Client: The target is a DUF6950 family protein from Endozoicomonas.

Target sequence: MRNHNWHVDLAHFIEERRHRPFVWGEHDCCLFCADAAVLTCGTDPAEPYRGRYDDEPGAWQALKDYGDGTIAGAWSKCFDEIEVRQIQRGDVCLFEANPAAELPQARHACALSFGSRLWVVTPGDGGLRTLPLSSAVKAWRVE

Starting minibinder: NKKKKISVKQLKKVKKEFKKAYKEGNSDFLKNLFYALVSAYKDIIKESSKKEQKKVNDMLSKLDKLGENATDELYEKFFDKIIKIIIKELKK

Predicted starting complex, target first:
Amino acid sequence: MRNHNWHVDLAHFIEERRHRPFVWGEHDCCLFCADAAVLTCGTDPAEPYRGRYDDEPGAWQALKDYGDGTIAGAWSKCFDEIEVRQIQRGDVCLFEANPAAELPQARHACALSFGSRLWVVTPGDGGLRTLPLSSAVKAWRVE
Amino acid sequence: NKKKKISVKQLKKVKKEFKKAYKEGNSDFLKNLFYALVSAYKDIIKESSKKEQKKVNDMLSKLDKLGENATDELYEKFFDKIIKIIIKELKK
């Protein structure tokens, strides 16, 4: 039985990860959110891509090789898309992280909704950052 | 009852962690624990009186209206009131 503790487990998950540095293929924006989805509902939208990359070019190649080339496609394969105004705690969204990126799929990053904010792993060793819910441009119901 | 024992153990853990987060000024963890409590015990809160349910809803509405202006002290005050309601229902 899935424990009814997922709300508390997510609060701890975020706190445990607060200061963890960004690492492609281990702790990046998409794997952080996929780990949260596994914790809450046992479904892993990153499963085809785990162990397949260890840098940024490898991440985009893995999306092409094992999916449709997009982060959104990986999430839509597992979960229903919702309107951004419908985001609830535990849901995942995309926000526009790098609008200048040459590759269109590299312009967006994943964020986890919890505690009235979006939680994001960004490059560097500064840990998690937060964004307002209004930053979301595409979202999924994680259940 | 095993479900009540798990809920009480979780409640004691969340309370201890909340108070520690408050003392340390860890506002983000404080708020995350607050909303985790409310969500995790939503069904227990629904078993409380209509008056108590309205009180919880009014507190949540006030936090939503204040947004980032809601202080850690206000979250701590509301946490204490909500946890009393939850404890009362768990003892029934």

Consultant: Every structure and binding outcome here comes from computation, and none is a measurement.

Client: What does D28Y+Y35L do to the binder?

Consultant: The variant is expected to be a much weaker binder than the start, with no reliable pose. Both positions lie in helix 2, where D28 forms a salt bridge with target R18 and rests on W119, while Y35 packs against target R89 and G115. Losing either the charge or the aromatic ring could be responsible.

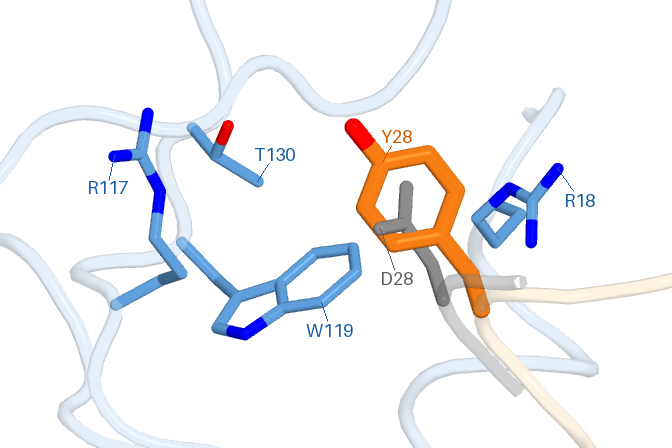
D28Y near target R18, R117 and W119, with the old side chain gray, the new one orange and target residues blue. Each close-up shows one of several predicted models, with close polar atoms joined by dashes; the text counts only contacts that most of the models share.

Client: How about N26K+L33N?

Consultant: This is a far poorer predicted binder, and its placement is uncertain. N26, in a loop, hydrogen-bonds to target E15, while L33 in helix 2 only grazes target A11. Lysine might seem to suit a glutamate, but its effect cannot be separated from that of making a hydrophobic helix position polar.

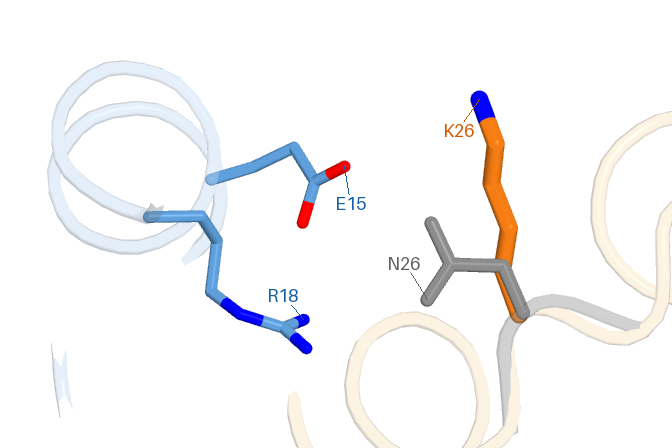
N26K near target E15 and R18, overlaid on the earlier design's pose.

Client: And D28Q+F29L?

Consultant: It is expected to be a much weaker binder, without a dependable pose. Glutamine removes the charge facing target R18, and leucine replaces a helix 2 ring that lies against target H12 and E15.

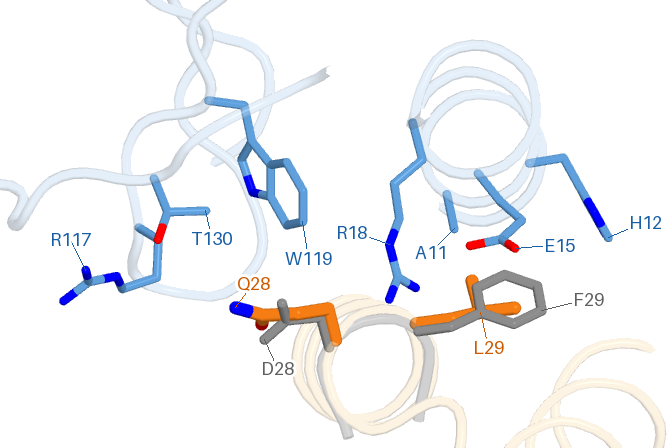
D28Q+F29L among target H12, E15, R18 and W119.

Client: What about F29L alone?

Consultant: That too is a far poorer predicted binder, with no convincing placement, so this change suffices for a large loss. Leucine is still hydrophobic, which suggests that the size or flat face of phenylalanine matters against target H12 and E15.

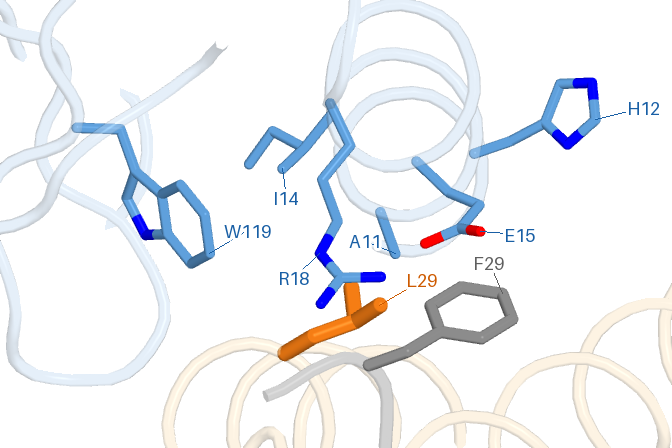
F29L beside target A11, H12 and E15.

Client: What happens with D28E+F29L?

Consultant: Again a much weaker binder is expected, and the pose is unresolved. Glutamate keeps the charge that pairs with target R18, but with F29L already so costly, we learn little about position 28.

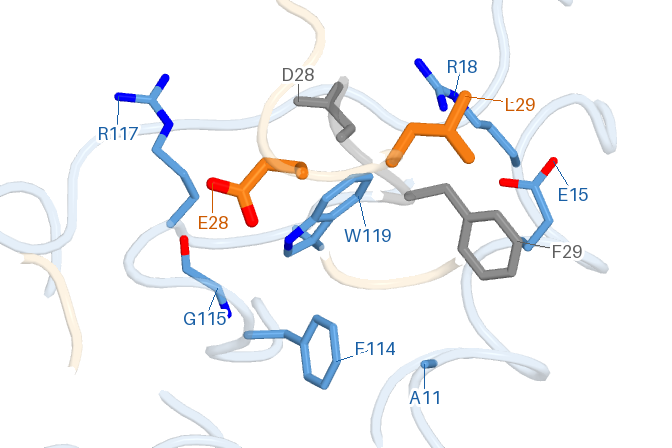
D28E+F29L near target E15, R18 and W119.

Client: And F29K?

Consultant: The result is a far poorer predicted binder that cannot be placed reliably. Lysine could in principle pair with target E15, but like leucine it lacks the ring that seems to matter against target H12. The starting design remains the incumbent.

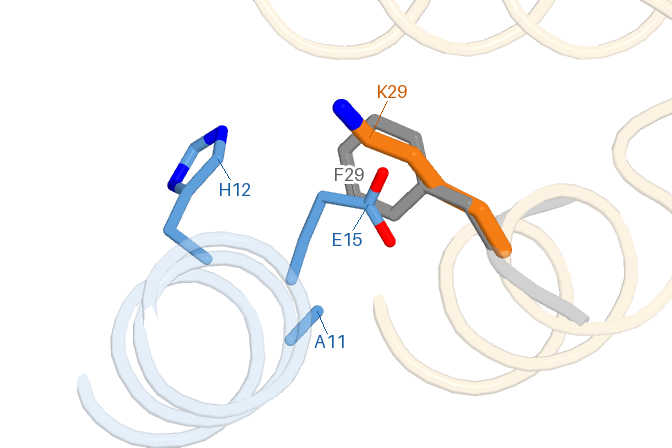
F29K near target A11, H12 and E15, overlaid on the earlier design's pose.

Client: How does A40K fare?

Consultant: It is expected to be a much stronger binder and becomes the incumbent. A40 in helix 2 simply packs on target H7. Lysine keeps that contact and reaches a hydrogen bond with N5 in a target loop. Binder F29 also gains packing on target A11, and Y35 on target S116, so the benefit may include better seating of the whole helix.

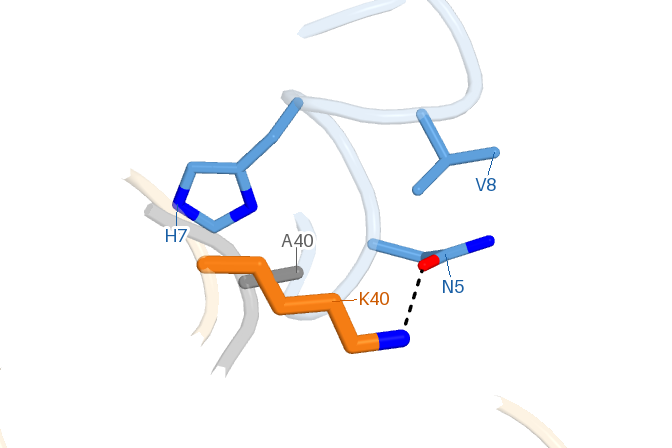
A40K beside target N5, H7 and V8.

Client: What does Q10E do on that background?

Consultant: It gives a better predicted binder and is carried forward with A40K. In the previous incumbent, Q10 in helix 1 only brushes target H4, whereas glutamate hydrogen-bonds to it. A carboxylate is a good acceptor for a histidine's ring NH, which plausibly explains the gain.

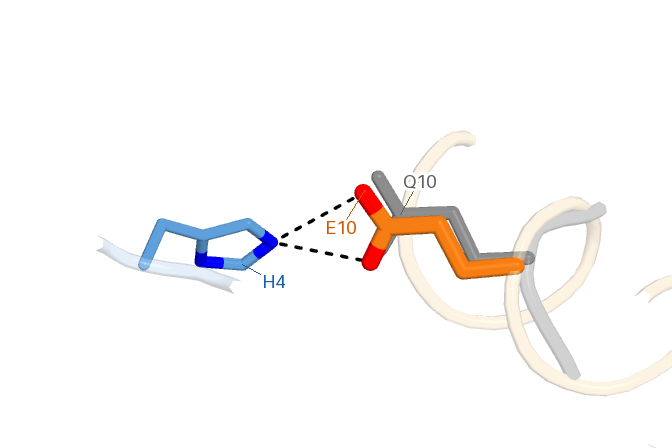
Q10E beside target H4.

Client: And K40E?

Consultant: This variant is expected to be a much weaker binder. In the incumbent, K40 hydrogen-bonds to target H4 and N5 and packs on H7. Glutamate instead bonds to target H7 and the backbone of H7 and V8, and packs on N5, H7 and V8. Elsewhere, binder E10 gains a hydrogen bond to target N5, and D28 a salt bridge with target R117. However, binder F29 and N32 lose target A11, and Y35 loses target R89. The new contacts may come at the price of a less favorable helix position.

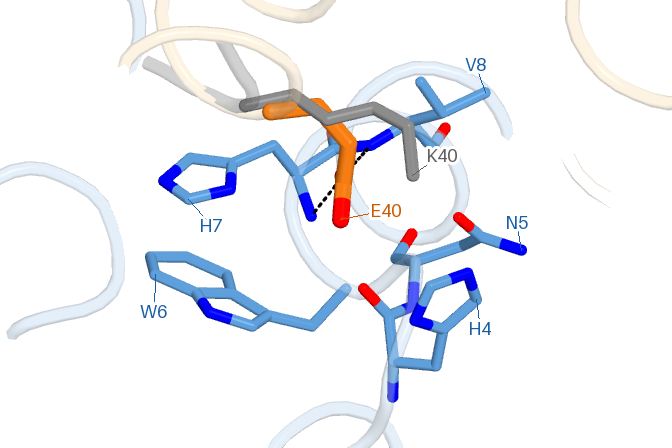
K40E among target H4, N5, H7 and V8.

Client: What about E17R?

Consultant: A far poorer predicted binder results, with no trustworthy pose. E17 in helix 1 packs against target H12 and hydrogen-bonds to it. Arginine is larger, oppositely charged and a donor rather than an acceptor, so it probably cannot fill that role.

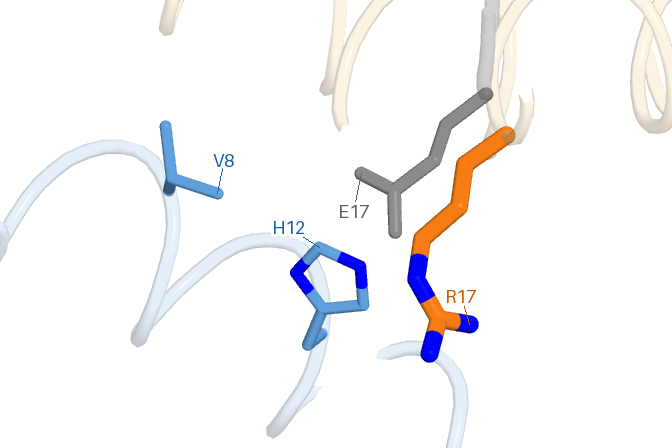
E17R near target V8 and H12.

Client: How does D28E+N32V compare?

Consultant: It is expected to be a much weaker binder, and its placement is in doubt. Glutamate lengthens the side chain facing target R18 and W119. Valine, β-branched and less suited to helices, replaces a helix 2 asparagine that sits against target A11 and F114. Either could disturb the fit.

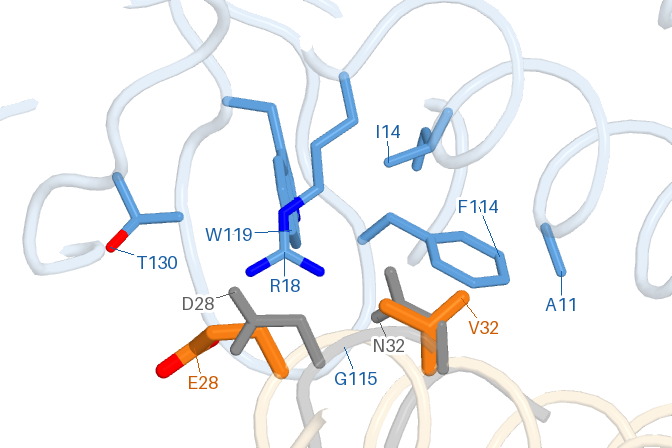
D28E+N32V near target A11, R18, F114 and W119.

Client: And Y35L+A36E?

Consultant: That pair makes a far poorer predicted binder, with no settled pose. Y35 covers target R89, G115 and S116, while its small neighbor A36 fits against target H7 and V8. A bulky, charged glutamate may not fit there, but the loss of tyrosine could also account for the result.

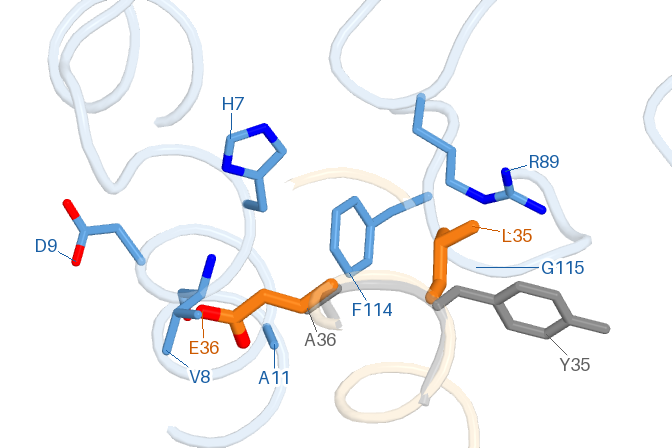
Y35L+A36E near target H7, V8, R89 and G115, overlaid on the earlier design's pose.

Client: What about V14L+Y35L?

Consultant: It is expected to be a much weaker binder. Leucine at 14 in helix 1 packs on target V8, which valine only skims. Leucine at 35 keeps target G115 but loses R89 and S116, and binder F29 and N32 both lose target A11. Every variant containing Y35L fares badly, which points to the tyrosine's broad ring, although that change never appears alone.

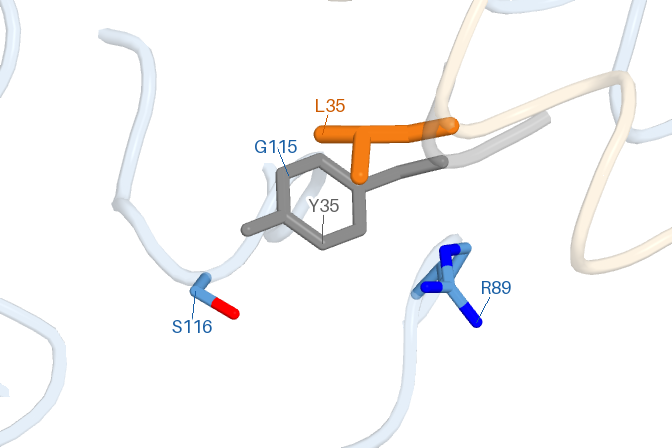
Y35L beside target R89, G115 and S116.

Client: How does E17D+S39D turn out?

Consultant: It is a better predicted binder, and both changes join the incumbent. The shorter D17 preserves the packing and hydrogen bond with target H12. In helix 2, S39 packs only on target H7, while aspartate adds packing and a salt bridge with target R89. Binder D28 loses its packing on target R18 but keeps that salt bridge. The new charge pair is a plausible source of the gain, though neither change is isolated.

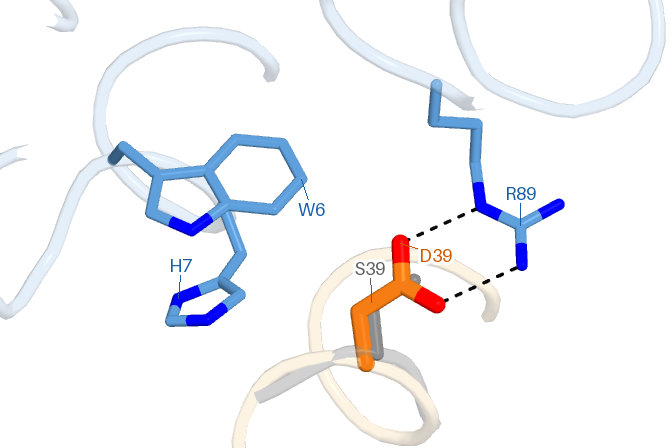
S39D beside target W6, H7 and R89.

Client: And D39E?

Consultant: It is expected to be about as strong a binder, so the incumbent keeps D39. Glutamate retains the contacts with target H7 and R89, including the salt bridge, and also touches target W6. Either length of acid appears to fit.

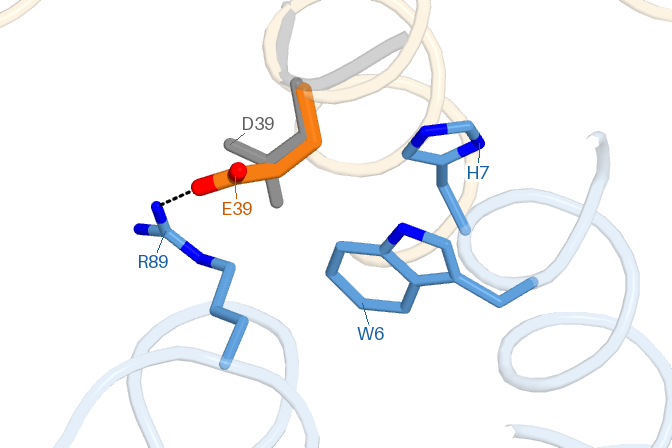
D39E beside target W6, H7 and R89.

Client: What does K40Y do?

Consultant: It yields a far poorer predicted binder. Tyrosine still packs on target H7 but loses lysine's hydrogen bonds to H4 and N5. Binder D43 gains a hydrogen bond to target H7, but binder K42 comes near the like-charged target R89, and E68, in a binder loop, loses the incumbent's salt bridge with target R117. As with glutamate, the effects spread beyond position 40, where lysine's flexible reach seems to suit the target loop best.

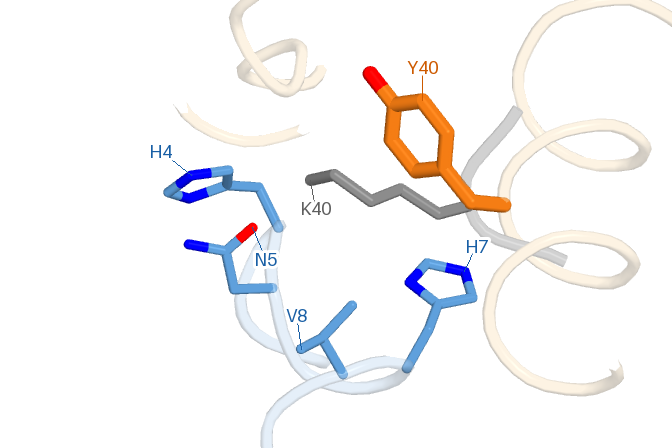
K40Y near target H4, N5, H7 and V8.

Client: Which design is best overall?

Consultant: The one carrying Q10E+E17D+S39D+A40K. It is expected to be a much stronger binder than the start, and its interface is predicted with confidence.

Final sequence: NKKKKISVKELKKVKKDFKKAYKEGNSDFLKNLFYALVDKYKDIIKESSKKEQKKVNDMLSKLDKLGENATDELYEKFFDKIIKIIIKELKK

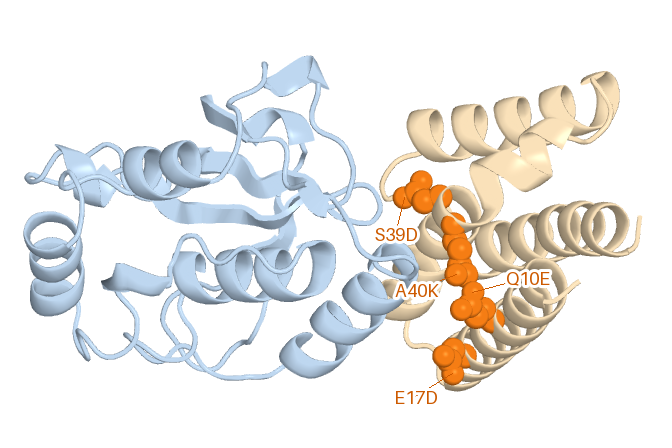
The final complex, with the target pale blue, the binder pale orange and side chains that differ from the start as orange spheres.

Client: What does this target want from a binder?

Consultant: The predictions favor a helix 2 that lays the aromatic F29 against target H12 and E15, with lysine at 40 reaching target H4 and N5. They also favor acidic side chains facing histidines and arginines: binder E10 at target H4, D17 at H12, D28 at R18, and aspartate or glutamate at 39 beside R89. The best design also pairs binder E68 with target R117.

The case is less direct for keeping binder Y35 over target R89, G115 and S116, the small A36 against H7 and V8, N32 against A11 and F114, V14 against V8, and N26 bonded to E15. These positions, like D28, change only in pairs.

The predictions disfavor leucine or lysine at 29, arginine at 17, and glutamate or tyrosine at 40. They also warn against adding local contacts while losing packing elsewhere along helix 2.